Q: The target is the type III secretion system chaperone SpaK from Pararobbsia, or possibly one domain of it: MHVDVVALLEEGLRMVGRESLISPGLEAHSTIALDFNDSASIMIDQIDGDIWFSATLEITDERWESAALAILECVSEQSEYIASRAPSIFKRPGLVDLYALVSENFLGDAEAFLSALEGFQARVHQLFEVIA

The starting minibinder is: NEDDNAPPLRGTLTDDDIILILDIDEDDVEEVKDELEDLSGREVRVIEIDDDDDDDRVRFRFEIEIDEDEDEDDIERLFLRLVALALNLLSESR

How does it sit on the target?

A: It has no reliably predicted position. Every structure and every effect on binding here is a computational judgment, not a measurement.

Q: Do F79W and S91Y, in the binder's second helix, damage the interface?

A: Yes, binding likely suffers. With no settled pose before or after, contacts cannot explain why.

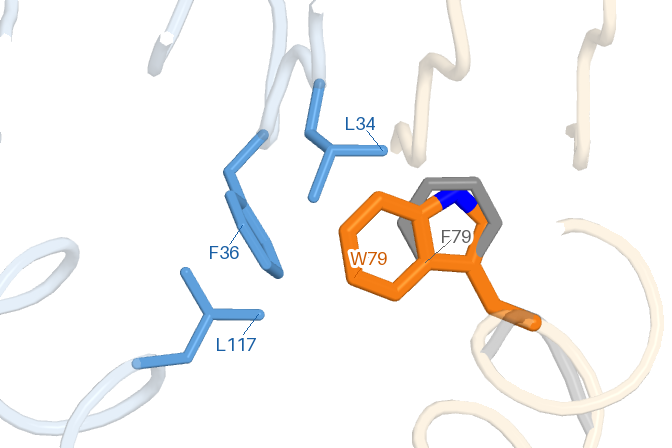
F79W near target L34, F36 and L117, with the old side chain gray, the new one orange and target residues blue. The close-ups each come from a single predicted structure, whose polar contacts are dashed; the text goes by what most predictions agree on, which may be fewer bonds.

Q: Does the binder gain or lose affinity with L9I in its first strand and L87E in its second helix?

A: It is predicted to lose affinity, and its placement stays uncertain.

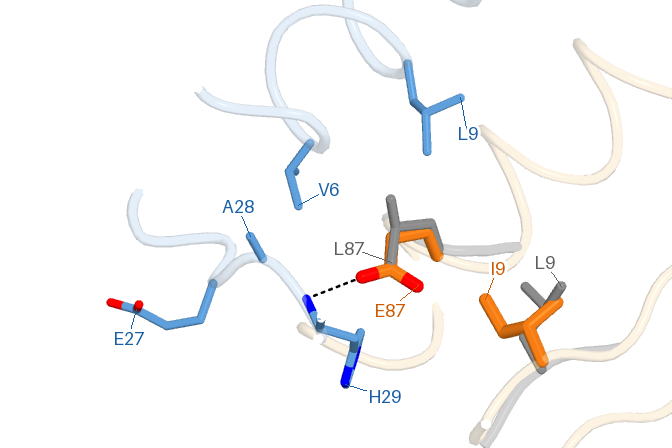
L9I and L87E with target V6, L9, E27, A28 and H29.

Q: How do L80I in the second helix and R94N at the binder's tail change binding?

A: They likely erode it, again without a dependable pose to interpret.

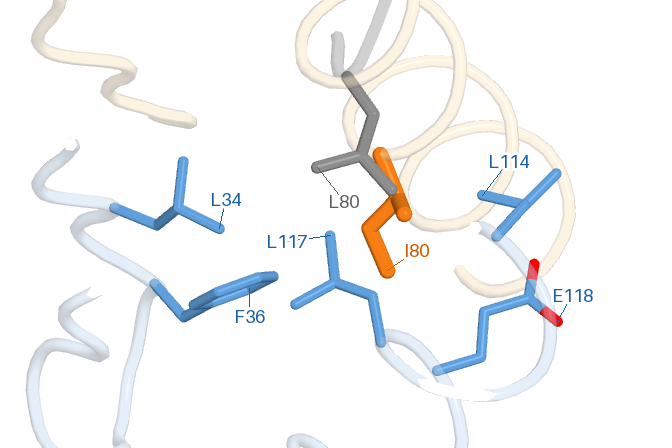
L80I with target L34, F36, L114, L117 and E118.

Q: Do E35Y and L39Q, in the binder's first helix, hurt?

A: Yes, predicted binding falls, and the mutant finds no definite site. The starting sequence remains the working design.

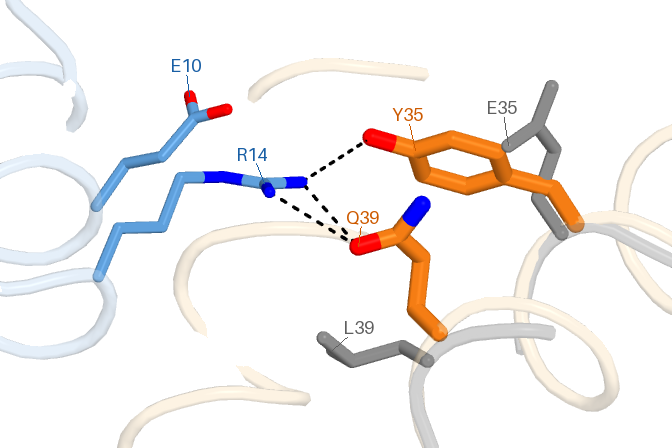
E35Y and L39Q with target E10 and R14.

Q: Is affinity gained or lost with P7N in the binder's opening loop and A84V in its second helix?

A: A large gain is predicted, and a clear pose appears. Binder V84 rests against target A110, F113 and L114, while N7 only grazes target T31. Valine plausibly fills a hydrophobic patch better than alanine, though neither replacement is tested alone. This becomes the working design.

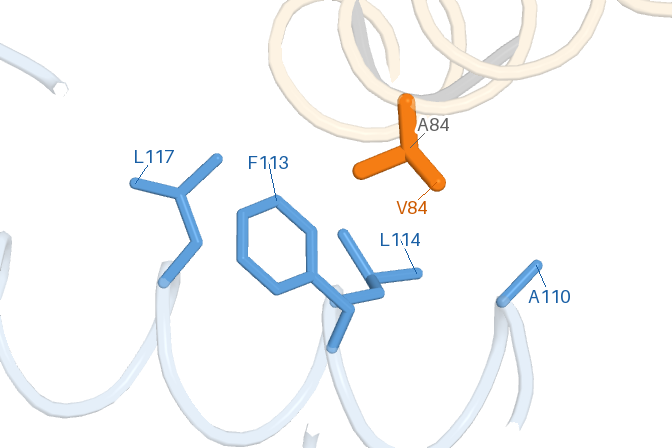
A84V with target A110, F113, L114 and L117.

Q: Binder D38, in the first helix, has no lasting contact, and N88, in the second, brushes target A110. What do D38K and N88I do?

A: They likely boost binding, and both carry forward. Binder K38 stays clear of the target, while I88 nestles against target L8 and L9. Added hydrophobic contact is a plausible cause, although the charge reversal could contribute.

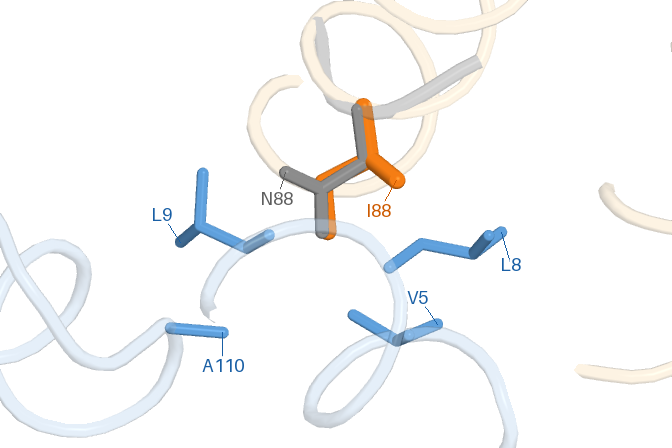
N88I with target V5, L8, L9 and A110.

Q: Binder P8 grazes target T31 and I32, and V83 lies against target L34. Do P8V and V83Q damage the interface?

A: Yes, binding likely suffers badly, and the pose becomes uncertain. A polar glutamine may suit the leucine surface poorly, and losing proline may loosen the loop.

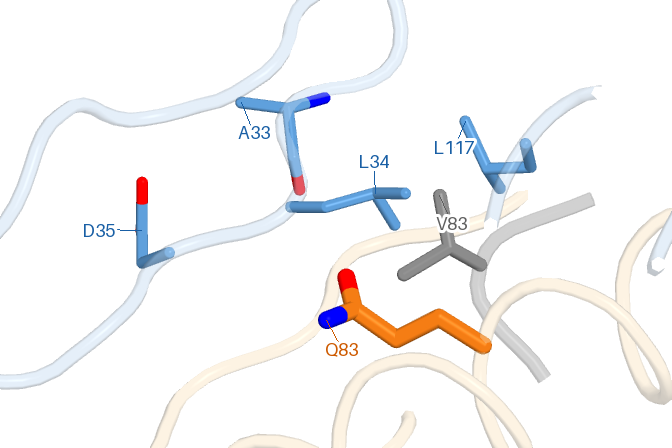
V83Q with target A33, L34, D35 and L117.

Q: In the opening loop, binder N5 skims target H29, and A6 hydrogen bonds with target T31, backbone to backbone. Do N5D and A6P gain or lose affinity?

A: They lose it, by prediction. Binder D5 makes no lasting contact, and P6 merely brushes target H29, S30 and T31. Proline has no backbone NH and restricts the chain, which may explain the missing bond.

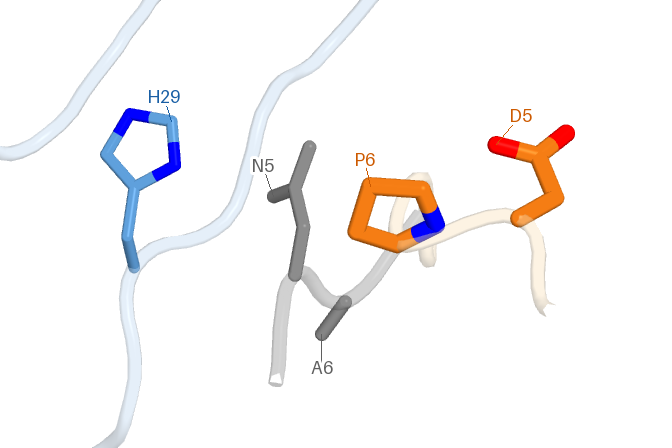
N5D and A6P with target H29.

Q: In the binder's first strand, G11 makes backbone hydrogen bonds with target A33 and D35, and L13 with target D35 and N37. How do G11E and L13I change binding?

A: They are expected to erode it severely, leaving no reliable pose. Those bonds pair a binder strand with a target strand, and the pairing may need glycine's small size or flexibility.

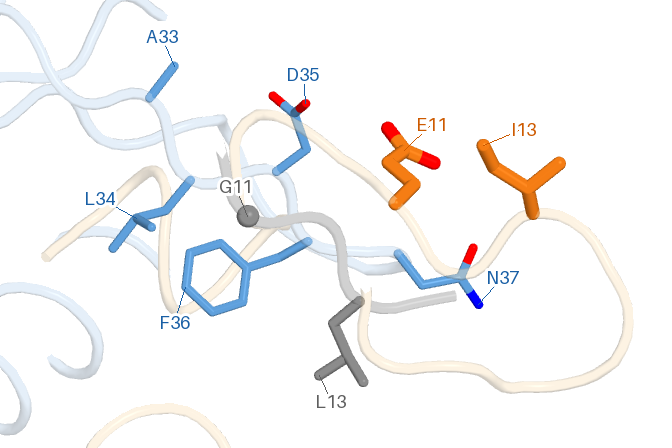
G11E and L13I with target A33, L34, D35, F36 and N37.

Q: Binder E76, in the second helix, hydrogen bonds to target Q121, and R94 lightly touches target S20, L21 and I22. Are E76A and R94Q harmful?

A: No, binding likely holds about level. Neither new residue keeps a regular contact, so the old contacts seem dispensable. The working design stays as it is.

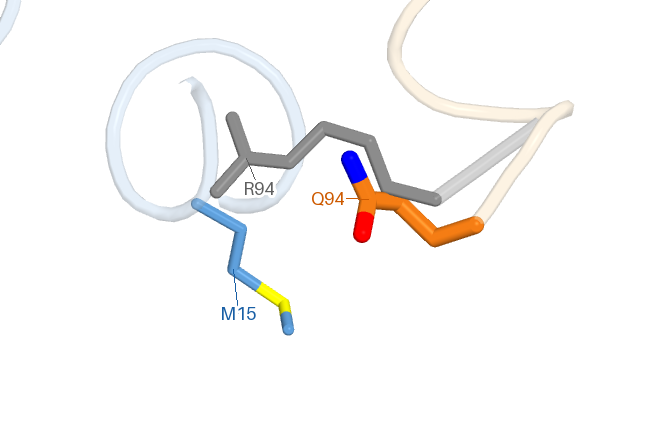
R94Q with target M15.

Q: Binder L13 pairs with the target strand, and L80 sits against target F36, L117 and E118. Is affinity gained or lost with L13Q and L80E?

A: Predicted affinity drops sharply. Binder Q13 keeps the backbone bonds and leans on target N37. E80 keeps its neighbors, but puts a negative charge beside target E118 on a largely hydrophobic surface, a likely penalty. The pose shifts, and binder A6 loses its bond to target T31.

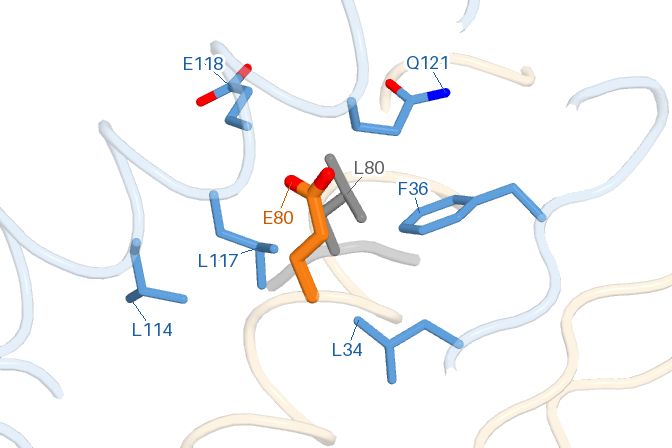
L80E with target L34, F36, L114, L117, E118 and Q121.

Q: Binder P8 brushes the target strand, and F79 covers target L34 and F36. What do P8T and F79S do?

A: They likely weaken binding greatly, and no clear pose survives. Serine cannot supply the ring's hydrophobic surface, although the proline replacement may share the blame.

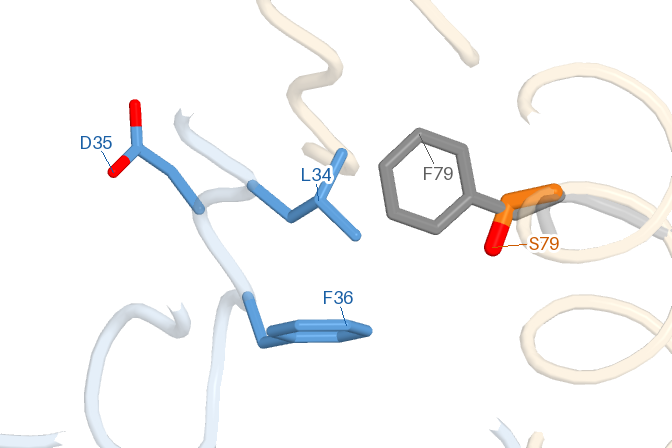
F79S with target L34, D35 and F36.

Q: Binder N5 skims target H29, R10 lies on target A33 and forms a salt bridge with target D35, and I88 meets target L8 and L9. Do N5L, R10E and I88V damage the interface?

A: Yes, heavily, in the prediction. Binder L5 has no stable contact, E10 only grazes target A33, and V88 just reaches target V5. Binder L13 gains contact with target F36, but T12 loses its hydrogen bond to target D35. The lost salt bridge and smaller helix side chain could both matter.

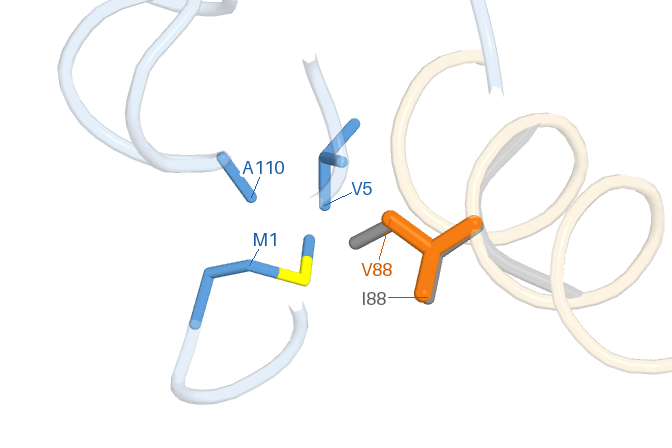
I88V with target M1, V5 and A110.

Q: Back at the binder's strand-pairing residues G11 and L13, do G11V and L13H gain or lose affinity?

A: A large loss is predicted, with no dependable pose. Both mutants that replace G11 lose the pairing, whereas the one with L13Q keeps it. That points toward the glycine without isolating it.

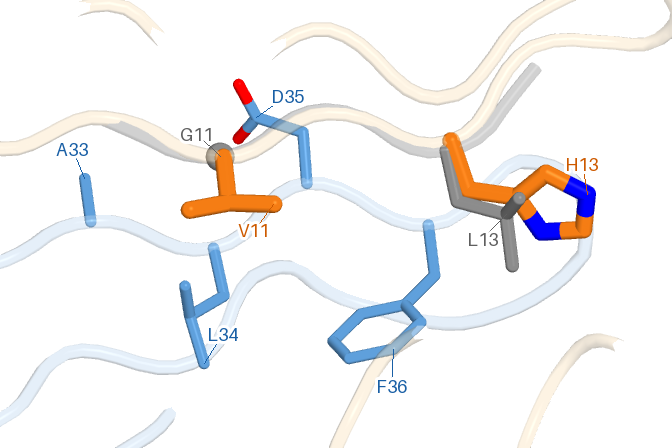
G11V and L13H with target A33, L34, D35 and F36.

Q: Binder V83 contacts target L34, and R94 brushes the target loop from S20 to I22. How do V83K and R94K change binding?

A: They likely erode it severely, and the placement becomes uncertain. R94K is conservative and that position seems tolerant, so the likelier cause is a charge against target L34, echoing the mutant with V83Q.

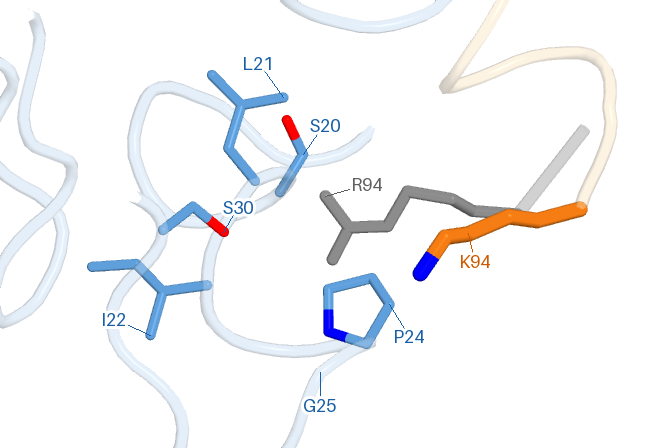
R94K with target S20, L21, I22, P24, G25 and S30.

Q: Binder D15, just past the first strand, hydrogen bonds to target N37, and L80 meets target F36, L117 and E118. Do D15Y and L80I hurt?

A: Yes, binding likely suffers. Binder Y15 rests on target N37 without that bond, and I80 keeps the same partners. Binder T14 gains a backbone hydrogen bond to target N37, while E76 loses its bond to target Q121. Both mutants containing L80I fare worse, so leucine's shape may matter, but D15's bond could too.

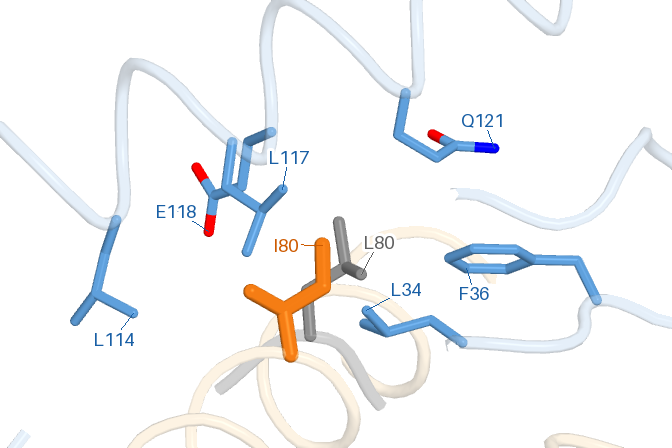
L80I with target L34, F36, L114, L117, E118 and Q121.

Q: Binder E68 is in a loop with no lasting target contact, E76 bonds to target Q121, and L87 touches target I32. Is affinity gained or lost with E68P, E76T and L87M?

A: It is predicted to rise, making this the working design. Binder P68 stays off the target, T76 grazes target F36 and Q121, and M87 reaches target I32, I44 and F113. Binder L13 and L80 gain contact with target F36 and Q121 respectively, while T12 loses its bond to target D35. Flexible methionine may fill the hydrophobic site better, though no replacement can be credited alone.

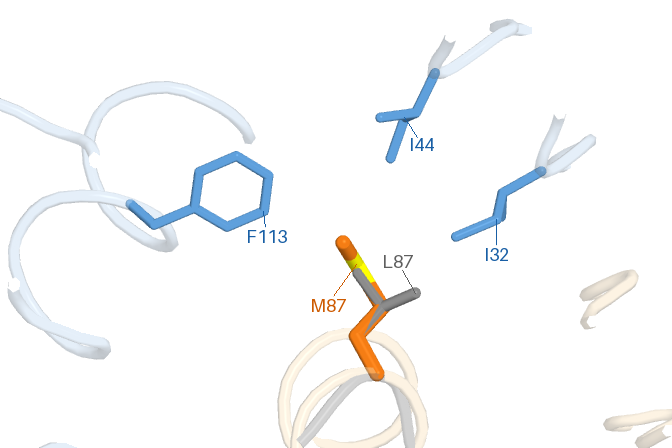
L87M with target I32, I44 and F113.

Q: Binder L9 lies against target I32 and makes a backbone bond with target A33, while F79 covers target L34 and F36. What do L9F and F79Y do?

A: They likely reduce binding. Binder F9 still meets target I32 but loses the backbone bond. Y79 keeps target F36 and hydrogen bonds to the backbone of target D35, but leaves target L34. Binder R77 also loses its salt bridge with target E118. The larger side chains may disturb a close fit.

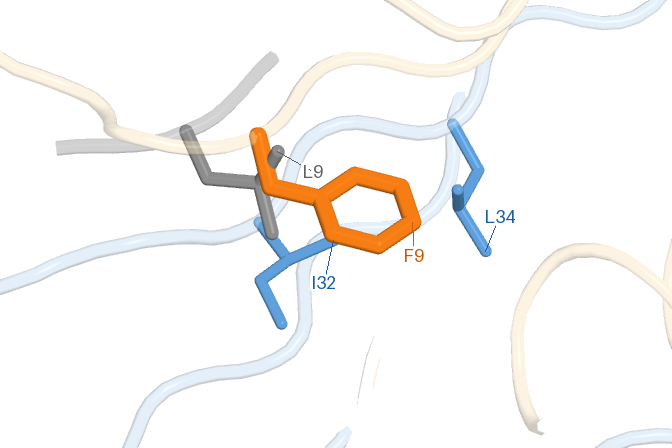
L9F and F79Y with target I32 and L34.

Q: Which design comes out best overall?

A: The one carrying P7N, D38K, E68P, E76T, A84V, L87M and N88I, with a confidently modelled interface and far better predicted binding than the start: NEDDNANPLRGTLTDDDIILILDIDEDDVEEVKDELEKLSGREVRVIEIDDDDDDDRVRFRFEIEIDPDEDEDDITRLFLRLVVLAMILLSESR

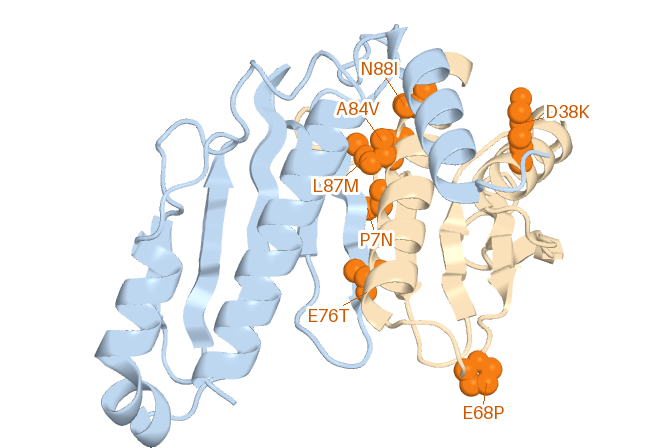
The final complex, with the target pale blue, the binder pale orange and side chains that differ from the start as orange spheres.

Q: What does this target want from a binder?

A: The predictions favor a paired strand beside a hydrophobic helix face. Binder A6, L9, G11 and L13 make backbone bonds along target T31 to N37, with glycine apparently preferred at 11. On the helix, they favor phenylalanine at 79 over target L34 and F36, leucine at 80 against target L117, valines at 83 and 84 on target L34, F113 and L114, and methionine at 87 reaching target I32, I44 and F113. Isoleucine suits 88, though its partner varies and is target L21 in the final model.

Around that core, binder R10 and R77 form salt bridges with target D35 and E118, and D15 hydrogen bonds to target N37. Binder positions 76 and 94 look more forgiving.

The predictions disfavor polar or charged residues at binder positions 79, 80 and 83, acids facing target D35 or E118, proline at binder position 6, and replacing binder G11 or P8. Because the replacements come in groups, each single-position preference remains an inference.